# Mutating a nanobody against an MXAN-0049 immunity protein

The target is a bacterial protein containing an MXAN-0049 immunity domain. The site considered here consists mostly of loops, and the binder is a 117-residue nanobody.

Target sequence: MDFERDFELFDGISRASDSSADAYFEMDEDFPDDIRTEDFIVELTSLLVVSERTRQTLDAIGMKNNEFLPVTILNHKGRKEKGPFHILHQVTLQDCIDFEKTVCERNAFDPDLLSSISQFVLDERRIDPEVSLFRPRYFPYAPMFREDLVEKIRSAGLTGIKFTDPSLFKY

Starting nanobody: QLQLVESGGGLVQAGGSMRLSCAASGFGRILVMGWHRQAPGKQRELVAKIEGTETSYDDSVKGRFTISRDNTKNTVYLQMNSLKVEDTAVYYCAAFVYDRGMWLDYWGQGTQVTVSS

The two are predicted to dock like this:
């Protein structure tokens, strides 16, 4: 998969049987040369691209409904970055948005999606308690991390990702 | 400054062509860009959008309008061919972006397109 087709991975559909080993992302000239040392490379796309160290750490934790899809990173000169890298792909969008409490508008480009969320409220009763990382059905562009997963990521010293309140949920 | 700036509008005869441009400045990640239009007395409607390389068009403009994007400049273009009087509207650029911890739609101020018979 190239960079221009990343929107196809927000649908929550499993790709585990897909043999797309040729998938790649290409960095532009504005990316620092040291980005290849990061454990999360999230500035290339809305997807979560992870180092091998991150893949191994998350695999050991157990990432229900998440898949690691191989991907090649190319620098702005078309040269392959040292890998391996994977897309951490969320399967099964969760219909968990509390529409009574969430303050938002409909997306300018798809009326079935949200945008301009000023108060983002999840109904945690509708979240699978075994899933620590997912994308919401009506707002799949923002991955939601459970706080205990965030703490494990930080404790492992994994770099390259910043967490904001909309990406965290509590039990 | 976070801005979407439209250019290229004006007066054109039916059957003619016009190209609109929308330059985005001050944004980090833009997921979707596109064009809406609002004719007098009508609701604003989506005309065309581009997400990555995937394009989508309203049925009334398919085959006549082409949206394209210059990823190096965060600029989107709307090439409008075979213009009709019913294409007369204010054309608004829009973008769906990640900005300061939020996913937001941003809108340009619009550019008038007038198609004379």
């Amino acid at each position: 998969m190239d960079f221009e087709r990343d929107f196809e991975l927000f649908d929550g559909i499993s790709r585990a049987s897909d043999s797309s080993a040729d998938a790649y992302f290409e960095m532009d000239e504005d990316f620092p040369d040291d980005i290849r040392t990061e454990d999360f490379i999230v500035e290339l796309t809305s997807l979560l691209v992870v180092s091998e160290r991150t893949r191994q750490t998350l695999d050991a934790i157990g990432m229900k409904n998440n898949e690691f899809l191989p991907v090649t990173i190319l620098n702005h000169k078309g040269r392959k970055e040292k890998g391996p890298f994977h897309i951490l792909h969320q399967v099964t969008l969760q219909d968990c948005i509390d529409f009574e409490k969430t303050v938002c508008e409909r997306n300018a480009f798809d009326p079935d999606l949200l945008s301009s969320i000023s108060q983002f409220v999840l109904d945690e009763r509708r979240i699978d308690p075994e899933v620590s990382l997912f994308r919401p059905r009506y707002f799949p562009y923002a991955p939601m991390f459970r706080e205990d997963l965030v703490e494990k990521i930080r404790s492992a010293g994994l770099t390259g990702i910043k967490f904001t309140d909309p990406s965290l949920f509590k039990y | 400054q976070l801005q979407l700036v439209e250019s290229g509008g004006g007066l054109v005869q039916a059957g003619g062509s016009m190209r609109l441009s929308c330059a985005a400045s001050g944004f980090g990640r833009i997921l979707v860009m596109g064009w809406h239009r609002q004719a007098p007395g009508k609701q604003r409607e989506l005309v065309a959008k581009i997400e990555g390389t995937e394009t989508s068009y309203d049925d009334s403009v398919k085959g006549r309008f082409t949206i394209s994007r210059d990823n190096t400049k965060n600029t989107v273009y709307l090439q409008m061919n075979s213009l009709k009087v019913e294409d007369t509207a204010v054309y608004y650029c829009a973008a769906f972006v990640y900005d300061r911890g939020m996913w937001l739609d941003y809108w340009g101020q619009g550019t008038q397109v007038t198609v004379s018979s």

Every structure and binding effect described here is computed, not measured. Residues are numbered sequentially along each chain, without an antibody numbering scheme.

Initially, binder residues V32, H36, L46, K49, A94 and F96 surround target F109, while the CDR3 loop also reaches target S116, F139 and Y141. Each trial mutates the incumbent, the best design so far.

## Trial 1: K49F and T53Y

In the binder's CDR2, K49 lies against target F109 and hydrogen-bonds to its backbone, while T53 has no steady partner. The predicted verdict is little change in binding, so the incumbent stays.

Binder F49 keeps the packing without the hydrogen bond, Y53 meets target D2 and E4, and binder R29 gains a salt bridge to target E43. Gains and losses may cancel.

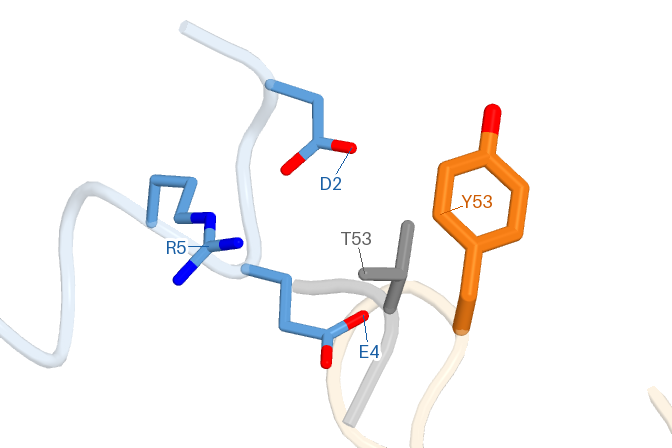
T53Y near target D2, E4 and R5, with the old side chain gray, the new one orange and target residues blue. The close-ups each come from a single predicted structure, whose polar contacts are dashed; the text goes by what most predictions agree on, which may be fewer bonds.

## Trial 2: G34I and T53Y

Binder G34, in CDR1, grazes target F109, and T53 is unengaged. With both mutated, modelled binding drops sharply.

No reliable pose emerges. Since T53Y is tolerated in trial 1, the likelier cause is isoleucine crowding target F109.

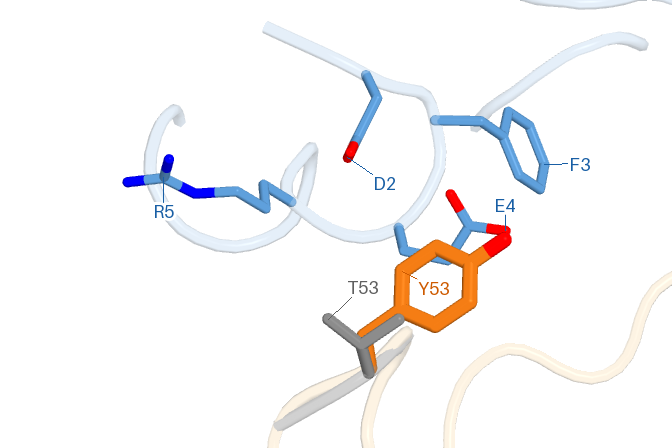
T53Y laid onto the incumbent's pose, near target D2, F3, E4 and R5.

## Trial 3: T53S and E54T

Binder T53 has no lasting contact, while E54 sits near the like-charged target E8. The pair is likely neutral for binding and is set aside.

Binder S53 remains free, and T54 brushes target F7. The charge repulsion apparently costs little.

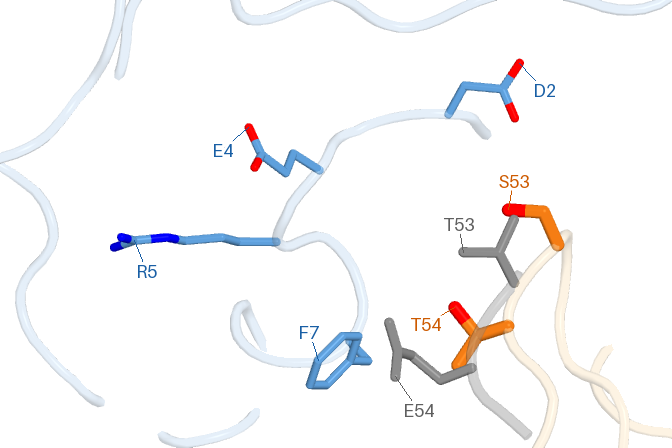
E54T and T53S near target D2, E4, R5 and F7.

## Trial 4: Y98V and M102R

Neither Y98 nor M102, in the binder's CDR3, steadily touches the target. The computed call is improved binding, and this variant becomes the incumbent.

Binder R102 rests against target Y171, while V98 stays free. The pose shifts, adding a salt bridge from binder R100 to target D30 and a backbone hydrogen bond from binder G101 to target S46. Arginine's flat head suits an aromatic neighbor, but either mutation could be responsible.

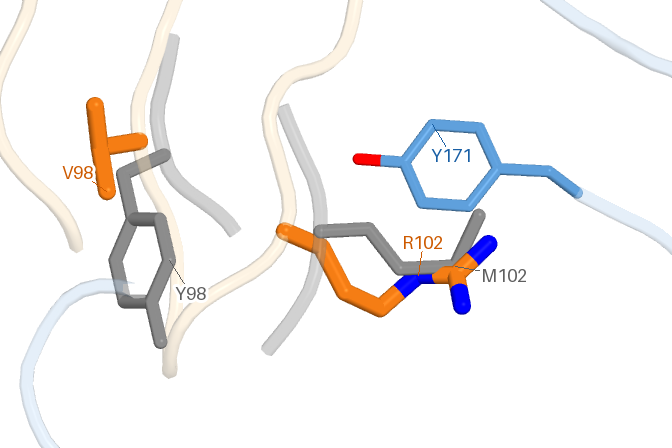
M102R and Y98V with target Y171, the old binder laid onto the new pose.

## Trial 5: A94Y and R100G

Binder A94 touches target F109, and R100 pairs with target D30. The variant is predicted to bind far more loosely than the incumbent.

It has no dependable pose. Tyrosine may overfill the space beside target F109, while glycine removes a charge and could loosen CDR3.

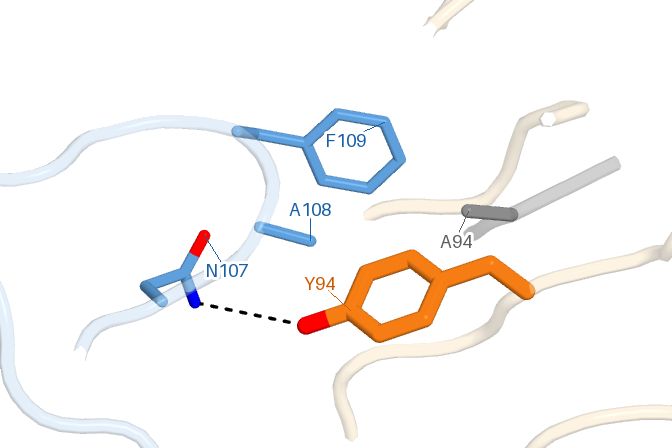
A94Y near target N107, A108 and F109.

## Trial 6: G34I and W103M

Binder G34 skims target F109. Binder W103 contacts target F7, F10 and Y141 and hydrogen-bonds to S46 and, through its backbone, Y171. The predicted verdict is much worse binding.

The binder cannot be placed confidently. Losing the aromatic ring may hurt, but G34I, already suspect, could suffice.

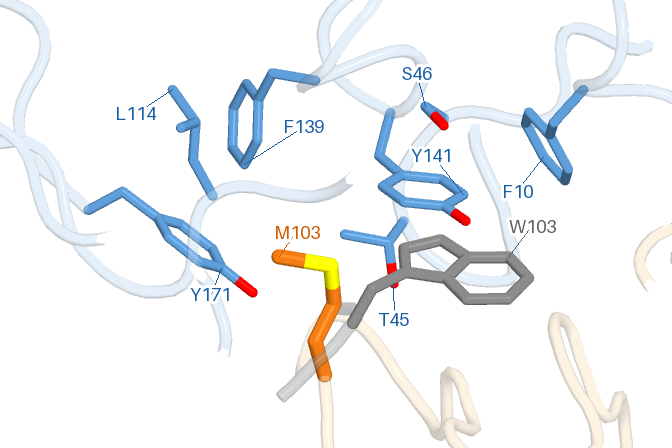
W103M among target F10, S46, F139, Y141 and Y171.

## Trial 7: K49V and G101T

Binder K49 holds target F109 by packing and a hydrogen bond, and the backbone of G101 bonds to target S46. With these mutations, modelled binding holds steady, and the incumbent stays.

Binder V49 touches target M1 and F109. Binder T101 keeps the backbone bond and meets target E43 and T45. Again, the lysine's hydrogen bond seems dispensable.

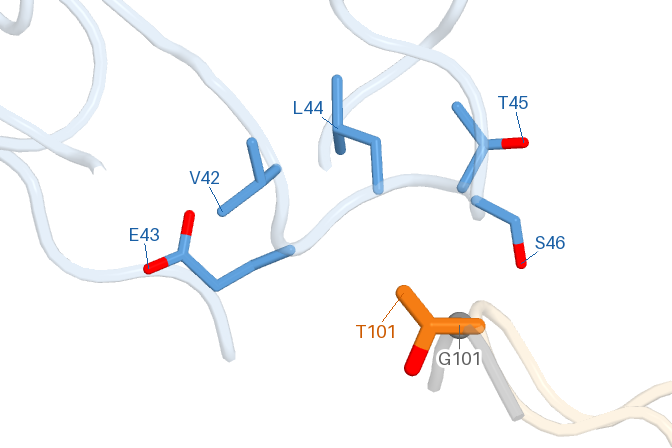
G101T beside target E43, T45 and S46.

## Trial 8: F96Y and W103S

Binder F96 lies against target F109 and L113, and W103 against target F7, F10 and Y141. The pair is likely very detrimental to binding.

Binder Y96 contacts target N107 and F109, and both new side chains hydrogen-bond to target Y141, but S103 no longer reaches target F7 or F10. The polar bonds probably cannot repay the lost hydrophobic packing, though neither mutation is tested alone.

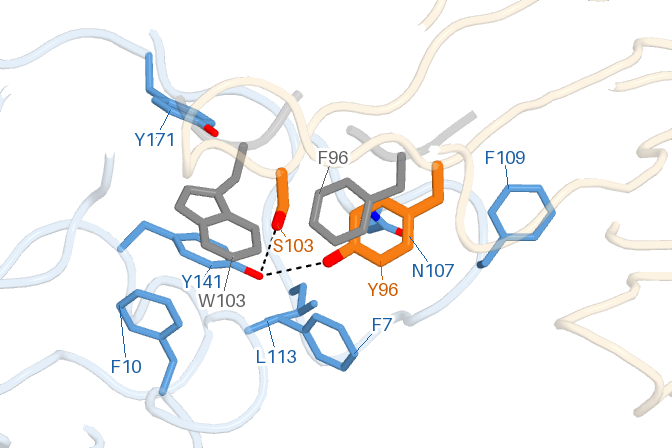
W103S and F96Y among target F7, F10, F109, L113 and Y141.

## Trial 9: G34Y and G101Y

Binder G34 lightly touches target F109, while G101 makes its backbone bond to target S46. The computed call is greatly weakened binding.

No trustworthy pose results. Position 101 accepts threonine, so suspicion falls more on position 34, although tyrosine could be too large at either.

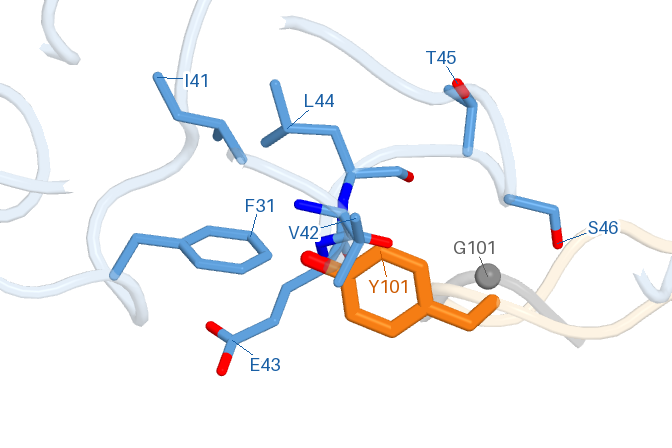
G101Y laid onto the incumbent's pose, near target F31, E43 and S46.

## Trial 10: R100Q and D105N

Binder R100 forms the salt bridge to target D30. Binder D105 hydrogen-bonds to target N107 and the A108 backbone and touches S115. The variant is predicted to bind more tightly and becomes the incumbent.

Binder Q100 has no steady partner, while N105 hydrogen-bonds to target E105, S115 and the backbones of R106 and A108. As the pose shifts, binder R29 pairs with target E43, and W103 leaves target F7 and F10. An amide can donate hydrogen bonds that aspartate cannot, yet releasing the D30 salt bridge might equally allow a better fit.

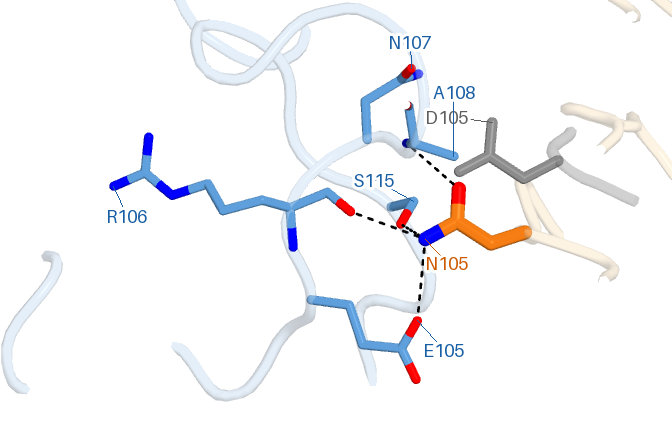
D105N among target E105, R106, N107, A108 and S115.

## Trial 11: G34V and F96E

Binder G34 borders target F109, and F96 contacts target N107, F109, S115 and Y141. The predicted verdict is far poorer binding.

There is no reliable pose to inspect. Valine may crowd target F109, and glutamate would bring charge into an aromatic cluster.

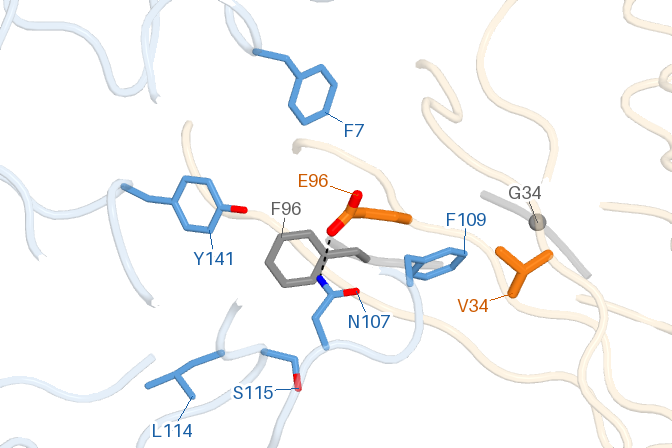
F96E and G34V near target N107, F109, S115 and Y141.

## Trial 12: A94S and A95G

Binder A94 rests on target F109, which A95 only grazes. On mutating both, modelled binding falls steeply.

Both contacts persist, so they do not explain the loss, and contacts elsewhere are both gained and lost. A buried hydroxyl or a more flexible backbone may be costly.

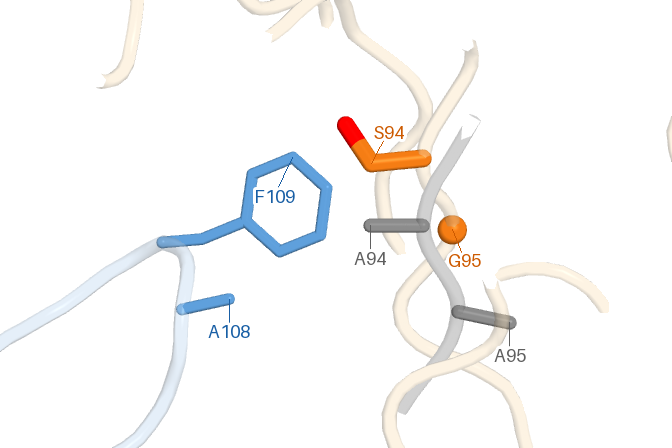
A94S and A95G beside target A108 and F109.

## Trial 13: E51F and A94G

Binder E51 touches target F7, and A94 touches target F109. The pair is expected to be strongly detrimental to binding.

In a shifted pose, binder F51 meets target F10, D11 and L93. Binder G94 scarcely reaches target F109, and H36 loses its hydrogen bond to target A108. The new packing may come at the expense of the grip on this loop.

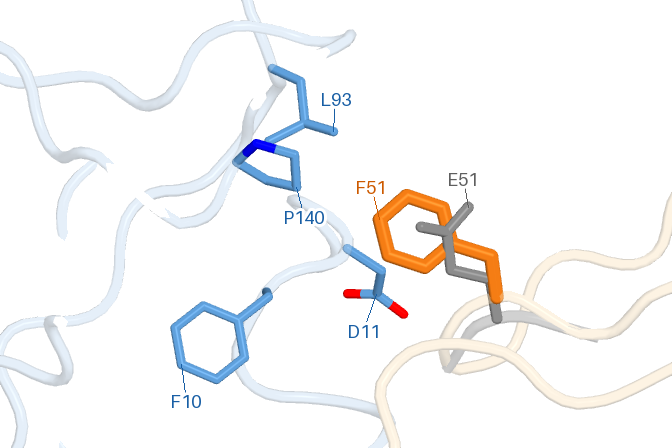
E51F near target F10, D11 and L93, the old binder laid onto the new pose.

## Trial 14: G34E and F96Y

Binder G34 just reaches target F109, while F96 lies among target N107, F109, S115 and Y141. The computed call is severely weakened binding.

The pose is unresolved. Glutamate plausibly fits no better than the other replacements for G34, but F96Y also features in an earlier loss.

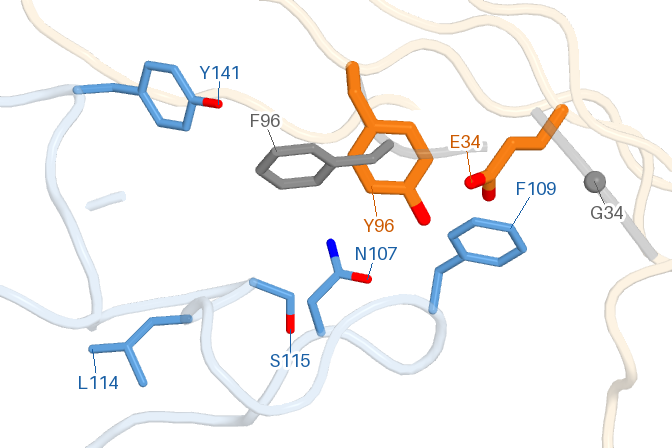
F96Y and G34E near target N107, F109, S115 and Y141.

## Trial 15: W103Y and N105D

Binder W103 contacts target T45, F139, Y141 and Y171, with backbone hydrogen bonds to S116 and Y171. Binder N105, here reverting to aspartate, bonds to target E105, R106, A108 and S115. The variant is predicted to bind more tightly and becomes the incumbent.

Binder Y103 retains the aromatic partners and the bond to target S116. Binder D105 bonds to target A108 and S115. The contacts do not readily explain the gain, though the smaller ring may fit better. Evidently the extra hydrogen bonds of N105 are not essential.

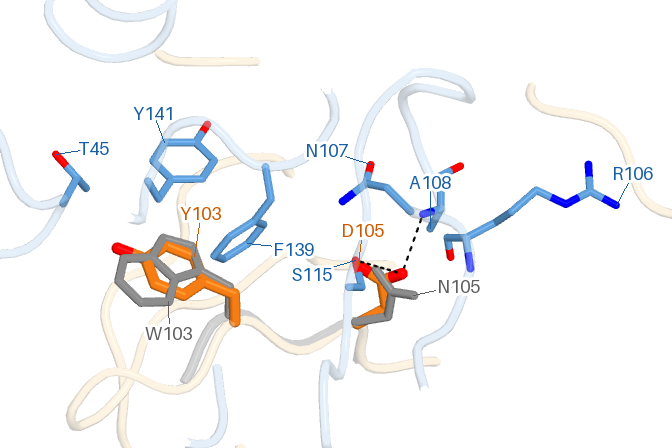
W103Y and N105D among target N107, A108, S115, F139 and Y141.

## The combined design: Y98V, R100Q, M102R and W103Y

The trial 15 variant is best overall, with a confidently modelled interface and far better predicted binding than the start.

Final sequence: QLQLVESGGGLVQAGGSMRLSCAASGFGRILVMGWHRQAPGKQRELVAKIEGTETSYDDSVKGRFTISRDNTKNTVYLQMNSLKVEDTAVYYCAAFVVDQGRYLDYWGQGTQVTVSS

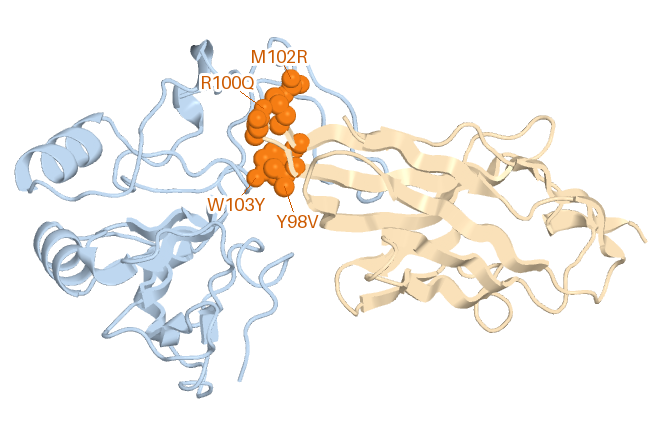
The whole complex, with the target pale blue, the binder pale orange and side chains differing from the start as orange spheres.

The predictions favor a snug pocket for target F109, lined by binder V32, H36, L46, A94 and F96. They argue for keeping glycine at 34, alanine at 94 and phenylalanine at 96. Every variant altering one of these fares far worse, although each carries a second mutation.

Beside the pocket, the favored binders place an aromatic residue at 103 against target F139 and Y141, arginine at 102 against target Y171, and aspartate or asparagine at 105 to hydrogen-bond with target A108 and S115. Binder positions 49, 53 and 54 appear tolerant, and position 100 needs no salt bridge. The changes to avoid are added bulk or polarity around target F109, trimming the alanines beside it, and removing the ring at binder position 103.